Client: A leucine on one of the target's helices lies among several of my binder's side chains. The target is a bacterial arginine--tRNA ligase, possibly just one domain of it.

Target sequence: MKLADLLDEALERARRLVAEKNPDMPADELEKLANAVGIGAVKYADLSKNRTTDYIFDWDNMLAFEGNTAPYMQYAYTRVLSVFRKADIDEQALASAPVIISEDREAQLAARLLQFEETLTVVAREGTPHVMCAYLYDVAGLFSGFYEHCPILSAENDAVRNSRLKLAQLTAKTLKLGLDTLGIETVERM

Starting minibinder: ERSYEELYLEFYSIMKNPDDDENDKKAEELEEELEEFKKNEDSSFIADLIELILALLERRRRRRQ

The two are predicted to dock like this:
């Protein structure tokens, strides 16, 4: 199968998926979203494999909104952004608020976020983009667990709420930087 | 002269080596240096990571007491 035929099929499948999830989205926005999702999925499927691993073509896995895929990472990014759209954020108050780590889920997410620089160094030195893919997958999963068990917008007080907002904000920055390193576009809504 | 990234690496090394008795002293010295960096730079991704390390070190101190 030629690369152009592969990209055409990925874009068509992405178009159907995003149209189903966004029935009221304007056509020009929908096409931009479909391109970001489709191209991202093909890039990520190639980049996420170890160079010694056989490449097995699977459209359903490549375009899944779960698992080690670009659409899952793009979706995770939009979920974080959605938290900030729902919150009435005073950005100066947030910037000056301390991070307070108390829950195990908060610590696990924080510890993995800290490994971004080490991960990037390995990827750059060894030419192993699948290492970044695995890192981003771990971050997305740890954020999901944090989000489910550590309420952000309904936290017990402003100090806890602001600290968890900062963790979410740093998660979004990490996902965006990691996807940018892979040449994969982030989206704001899916 | 140390960059923000080199400062981050020193903090990261302290976090990864919890059993070194000199780590608390090193962290205090690095925190003074961090305050000078903050005067010259409003925010950055690296500064956010350093703040996260400080939060984890504080959690570790609380659990030792």
């Amino acid at each position: 199968m030629k690369l152009a035929d592969l990209l055409d099929e990925a874009l068509e499948r992405a178009r159907r998926l995003v149209a189903e999830k966004n029935p009221d989205m304007p056509a020009d926005e929908l096409e931009k979203l479909a391109n970001a999702v489709g191209i991202g999925a093909v890039k990520y499927a190639d980049l996420s494999k170890n160079r010694t691993t056989d490449y097995i073509f699977d459209w359903d896995n490549m375009l899944a909104f779960e698992g080690n895929t670009a659409p899952y990472m793009q979706y995770a990014y939009t979920r974080v952004l959605s938290v900030f759209r729902k919150a009435d954020i005073d950005e100066q108050a947030l910037a000056s608020a301390p991070v307070i780590i108390s829950e195990d889920r908060e610590a696990q997410l924080a510890a993995r976020l800290l490994q971004f620089e080490e991960t990037l160094t390995v990827v750059a030195r060894e030419g192993t983009p699948h290492v970044m893919c695995a890192y981003l997958y771990d971050v997305a999963g740890l954020f999901s667990g944090f989000y489910e068990h550590c309420p952000i917008l309904s936290a017990e007080n402003d100090a806890v709420r602001n600290s968890r907002l900062k963790l979410a904000q740093l998660t979004a920055k990490t996902l965006k930087l990691g996807l940018d390193t892979l040449g994969i576009e982030t989206v704001e809504r899916m | 002269e140390r960059s923000y990234e080199e400062l981050y690496l020193e903090f990261y090394s302290i976090m990864k080596n919890p059993d070194d008795d000199e780590n608390d002293k090193k962290a205090e010295e690095l925190e003074e240096e961090l305050e000078e960096f903050k005067k010259n730079e409003d925010s950055s991704f690296i500064a956010d990571l350093i703040e996260l390390i400080l939060a984890l070190l504080e959690r570790r101190r609380r659990r030792r007491q």

Consultant: That is the target's Leu114, approached by the binder's first and third helices. The binder has 65 residues, so any higher number belongs to the target. All structures and binding effects here are computed, and none is measured in a laboratory.

Client: Binder Tyr8 hydrogen-bonds to the Leu114 backbone and rests against Glu117. After Y8N, how well does it bind?

Consultant: Probably better than the start, by prediction, so this design becomes the reference for further changes. Asn8 keeps the hydrogen bond and leaves Glu117, while binder Phe11 reaches Leu114. A smaller side chain may let the first helix settle closer.

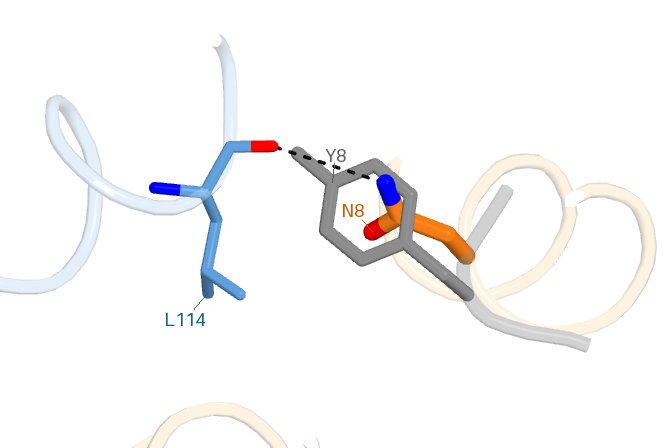
Y8N beside target Leu114, with the old side chain gray, the new one orange and target residues blue. Only one of the repeated predictions is pictured each time, with dashes for its possible hydrogen bonds; the discussion ignores those that don't recur across predictions.

Client: Binder Ile53 leans on Leu114. Does the I53V variant hold on more tightly?

Consultant: Seemingly not; its predicted grip loosens, so Ile53 stays. Valine still meets Leu114 but may cover it less fully, and Asn8 loses its hydrogen bond.

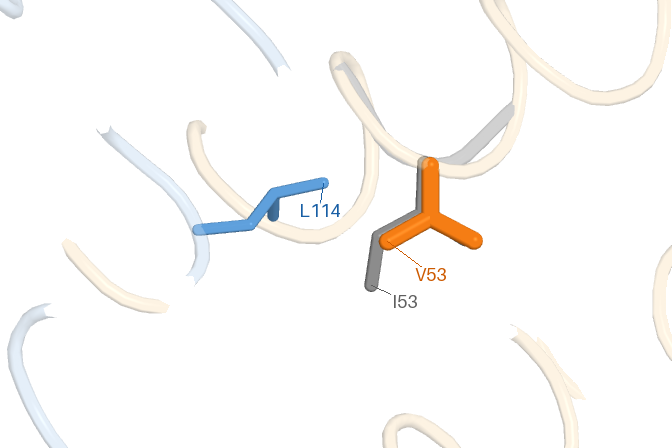
I53V beside target Leu114.

Client: Binder Leu56 touches Ile101, Ala107, Ala110 and Ala111. Would L56I be expected to raise or lower binding?

Consultant: Lower it, most likely, so we drop it. Isoleucine keeps only Ile101 and Ala110. Its branch next to the backbone may sit awkwardly here.

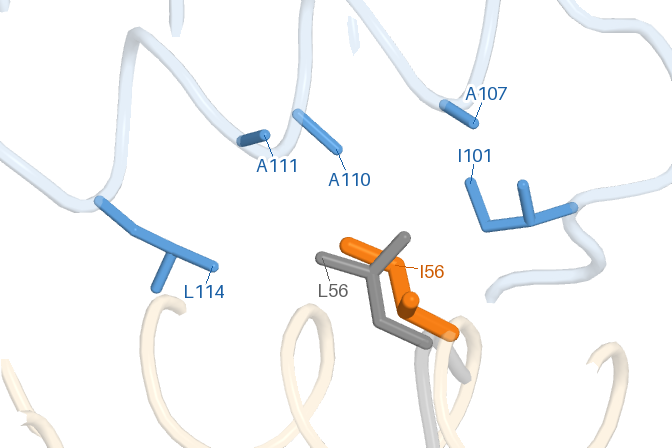
L56I among target Ile101, Ala107, Ala110 and Ala111.

Client: After L56Q, replacing that same leucine, how well does it bind?

Consultant: Probably less well than the reference, the prediction says, so Leu56 remains. Glutamine touches Ile101 and hydrogen-bonds to the Ala107 backbone, but that may not repay putting an amide on a nonpolar patch.

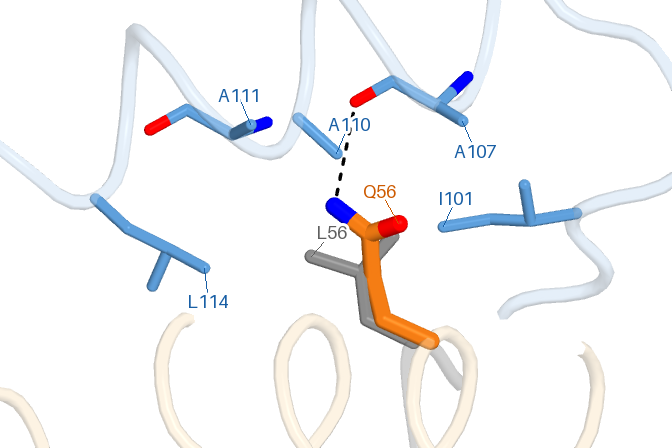
L56Q near target Ile101 and Ala107.

Client: Binder Tyr4 grazes Leu114 and Glu117, while Asp48 touches Leu170 and forms salt bridges with Lys166 and Lys173. Does Y4W+D48V hold on more tightly?

Consultant: Seemingly not; the modelled grip weakens, and neither change is kept. Trp4 only brushes Glu117, and Val48 hardly reaches Lys166 and Leu170. Losing the charge pairs is a plausible cost, though either change could be responsible.

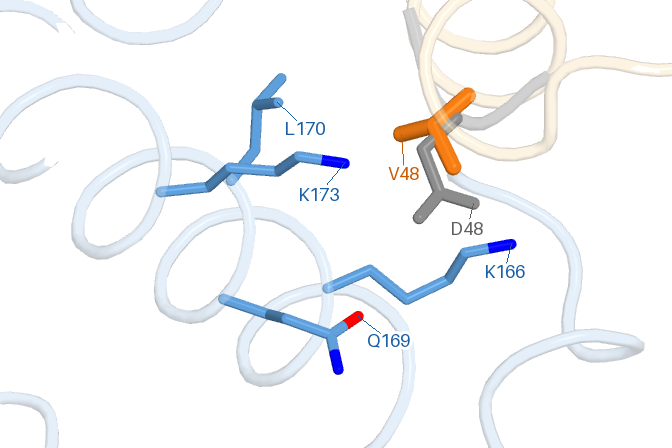
D48V near target Lys166, Leu170 and Lys173.

Client: Binder Leu52 nestles among Val99, Ala110, Leu113, Leu114 and Leu170. Would L52F raise or lower binding?

Consultant: Neither; predicted binding is about level, and the reference stands. The ring keeps Val99 and Leu170 but trades the others for Ile101, Lys166 and Leu167, apparently an even exchange.

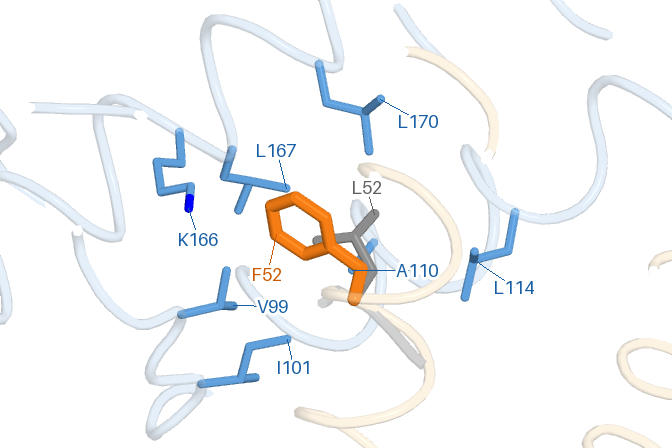
L52F among target Val99, Ile101, Leu114, Lys166, Leu167 and Leu170.

Client: Binder Phe11 lies against Leu114. How well does F11W bind?

Consultant: Probably about as well as before, as modelled, so Phe11 stays. Tryptophan keeps Leu114 and adds Ala111, perhaps too little extra surface to matter.

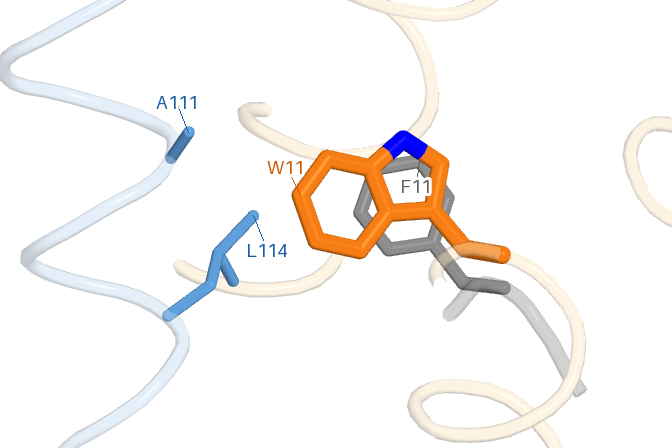
F11W beside target Ala111 and Leu114.

Client: Binder Leu56 covers Ile101 and the alanines, and Arg62 hydrogen-bonds to the Ile101 backbone. Does L56A+R62L hold on more tightly?

Consultant: Seemingly not; its predicted grip loosens greatly, and both are discarded. Ala56 scarcely reaches Ile101, and Leu62, whose side chain cannot hydrogen-bond, has no lasting contact. This design cannot tell us which loss matters.

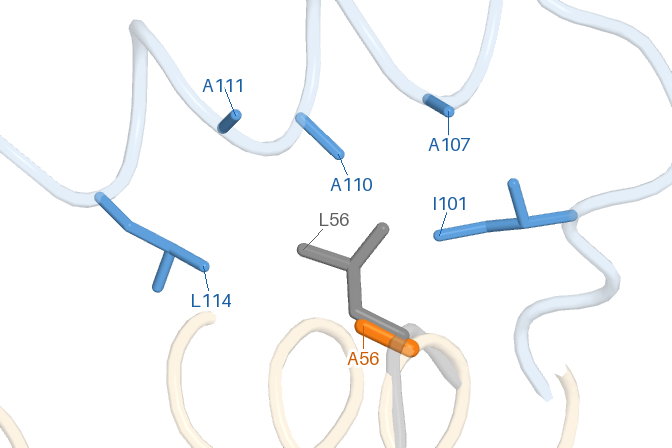
L56A facing target Ile101, Ala107, Ala110 and Ala111.

Client: Binder Ala55 sits against Val99 and Ile101 in a target loop. Would A55L raise or lower binding?

Consultant: Lower it sharply, by prediction, so alanine stays. Leucine touches the same residues, but binder Leu52 loses Leu113, Leu56 loses Ile101 and Asp48 loses its bridge to Lys173. The bulk probably props the third helix away.

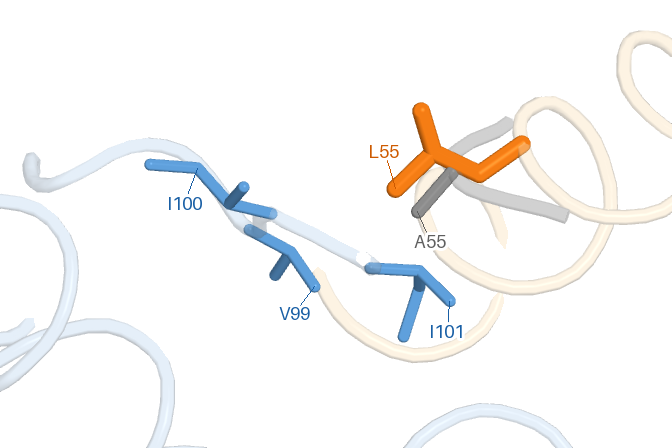
A55L against target Val99 and Ile101.

Client: Take that alanine together with binder Arg59, which lies along Ile101 and Ala107 and pairs with Asp104. How well does A55S+R59E bind?

Consultant: Probably far less well, the model suggests, so the reference stands. Ser55 hydrogen-bonds to the Val99 backbone but leaves Ile101, which Glu59 only skims. The salt bridge is gone, and glutamate may repel Asp104, although serine could share the blame.

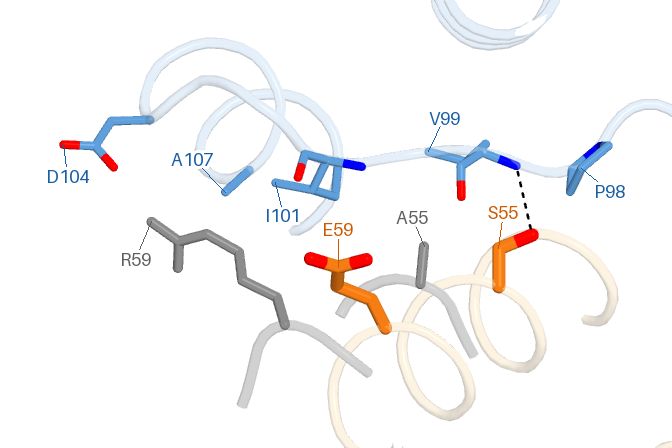
A55S+R59E near target Val99, Ile101, Asp104 and Ala107.

Client: Binder Leu9 makes no consistent target contact. Does L9R hold on more tightly?

Consultant: Seemingly yes, in the prediction, and it becomes the reference. Arg9 has no lasting contact either, and Asp48 loses its bridge to Lys173, so the contacts don't explain the gain.

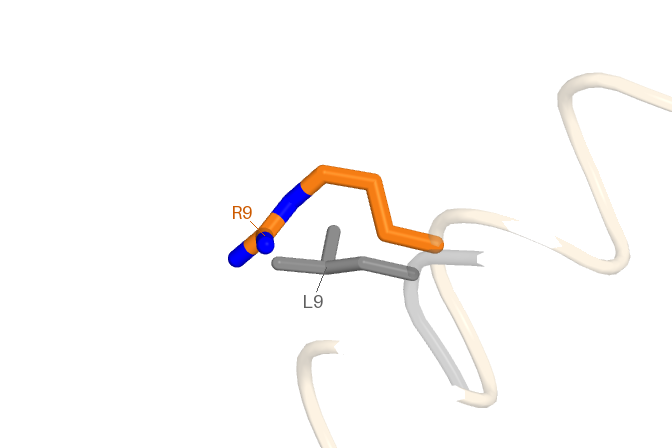
L9R, with no target residue close enough to draw.

Client: Binder Glu5 presses against the like-charged Glu117. Tyr12 touches Leu114 and Gln115 and hydrogen-bonds to the Ala111 backbone. Would E5I+Y12E raise or lower binding?

Consultant: Raise it, by prediction, making this the new reference. Ile5 lies against Glu117 and Glu118, and Glu12 hydrogen-bonds to Gln115. Binder Arg9 now pairs with Glu118, and Tyr4 takes over from Asn8 in bonding to the Leu114 backbone. Relieving the repulsion may help, but neither change appears alone.

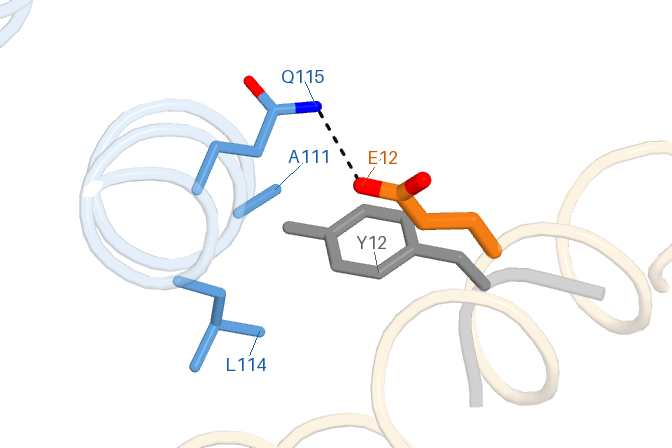
Y12E near target Ala111, Leu114 and Gln115.

Client: Binder Phe45 contacts Phe116, Leu170, Lys173 and Leu177, and Leu49 contacts Leu114 and Leu170. How well does F45M+L49F bind?

Consultant: Probably about as well as the reference, as computed, so neither is adopted. Both keep their partners, Met45 adding Thr174 and Phe49 adding Phe116 and Glu117. Binder Tyr4 and Glu12 lose their hydrogen bonds, which may offset the extra nonpolar contact.

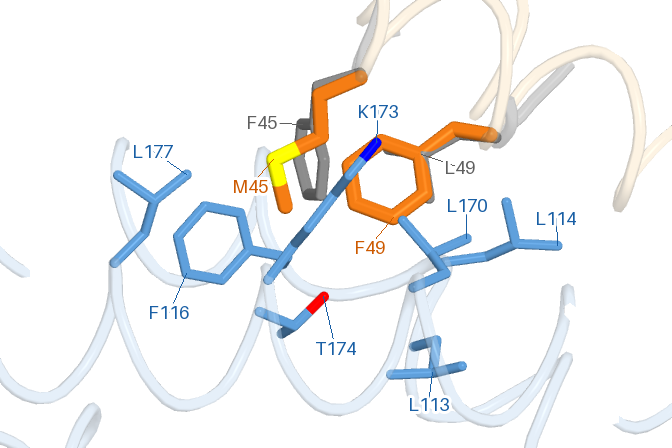
F45M+L49F near target Leu114, Phe116, Leu170, Lys173, Thr174 and Leu177.

Client: Binder Ile5 spans Glu117 and Glu118, and Ile53 meets Leu114. Does I5Y+I53V hold on more tightly?

Consultant: Seemingly not; its modelled grip slackens, so both isoleucines stay. Tyr5 reaches only Glu117, Val53 still meets Leu114, and binder Tyr4 and Glu12 lose their hydrogen bonds. I53V alone is already unfavorable, so tyrosine's share is unclear.

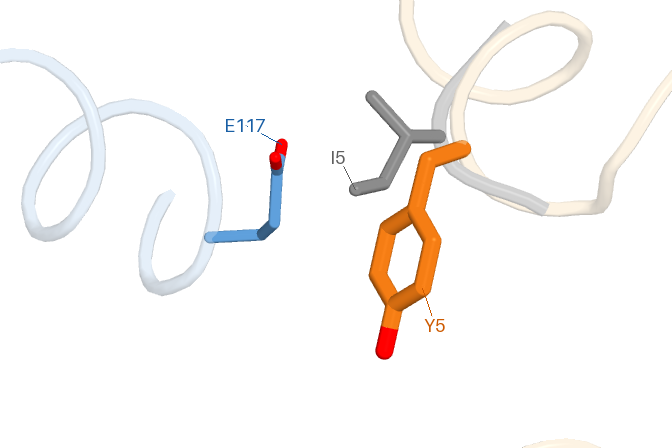
I5Y beside target Glu117.

Client: In the present reference, binder Leu56 touches Ile101 and Ala107. Would L56G raise or lower binding?

Consultant: Neither; predicted binding stays much the same, and leucine is retained. Glycine hardly contacts Ile101, and binder Arg59 loses Ala107. The contacts don't explain this tolerance, though leucine covers less here than in the earlier reference. It cautions against blaming Ala56 alone for the L56A+R62L result.

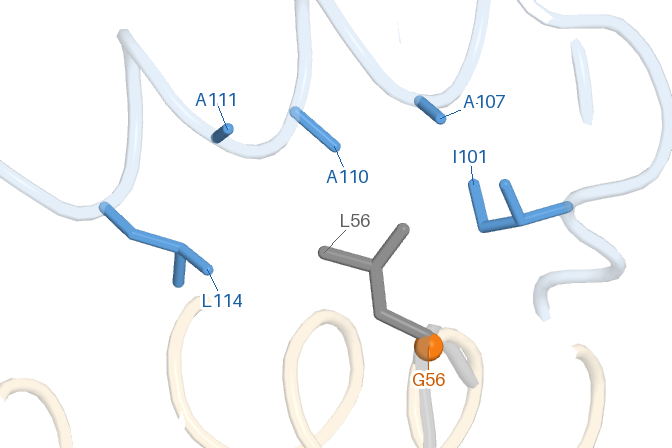
L56G facing target Ile101 and Ala107.

Client: Beside that leucine, binder Arg59 touches Ile101 and Ala107, hydrogen-bonds to the Ser102 backbone and pairs with Asp104. How well does L56M+R59L bind?

Consultant: Probably about as well as before, by prediction, so the reference holds. Met56 keeps leucine's contacts and adds Ala110, while Leu59 retains only Ile101. Methionine may compensate, or the arginine's polar bonds may contribute little.

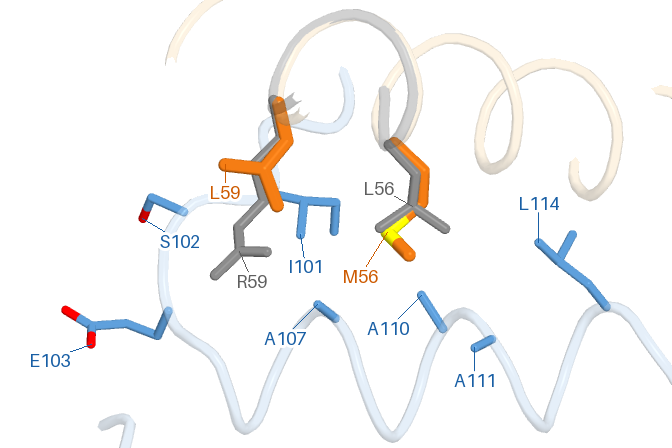
L56M+R59L near target Ile101, Ser102, Ala107 and Ala110.

Client: Which design is best overall?

Consultant: The one carrying E5I+Y8N+L9R+Y12E, all in the first helix. It is predicted to bind far better than the start, and its modelled interface is confident.

Final sequence: ERSYIELNREFESIMKNPDDDENDKKAEELEEELEEFKKNEDSSFIADLIELILALLERRRRRRQ

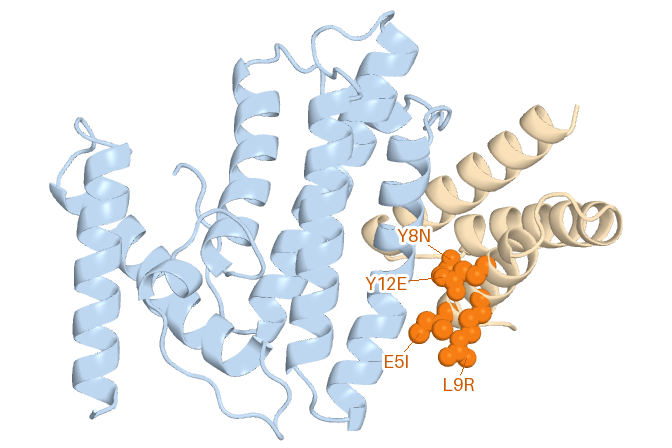
The final complex, with the target pale blue, the binder pale orange and the side chains at E5I+Y8N+L9R+Y12E as orange spheres.

Client: What does this target want from a binder?

Consultant: The predictions favor a nonpolar face on the third helix, with binder Phe45, Leu49, Leu52 and Ile53 covering the target's surface around Leu114, Phe116 and Leu170. Other large nonpolar side chains are tolerated at binder position 52, and at 45 and 49 together, while 53 prefers isoleucine to valine. Position 55 favors a small alanine against the loop at Val99 and Ile101. Leucine suits 56, though glycine is tolerated in the final background.

Around that core, the favored design pairs binder Asp48, Glu51 and Arg59 with target Lys173, Lys166 and Asp104, and bonds Arg62 to the loop's backbone. Its first helix places Phe11 on Leu114, a small asparagine at 8, uncharged Ile5 and positive Arg9 by the target's glutamates, and Glu12 by Gln115.

The predictions argue against bulk at 55 and isoleucine or glutamine at 56. Less certainly, since the evidence comes from paired changes, they discourage acidic side chains facing Asp104 or Glu117 and removing the polar groups at 48 and 62.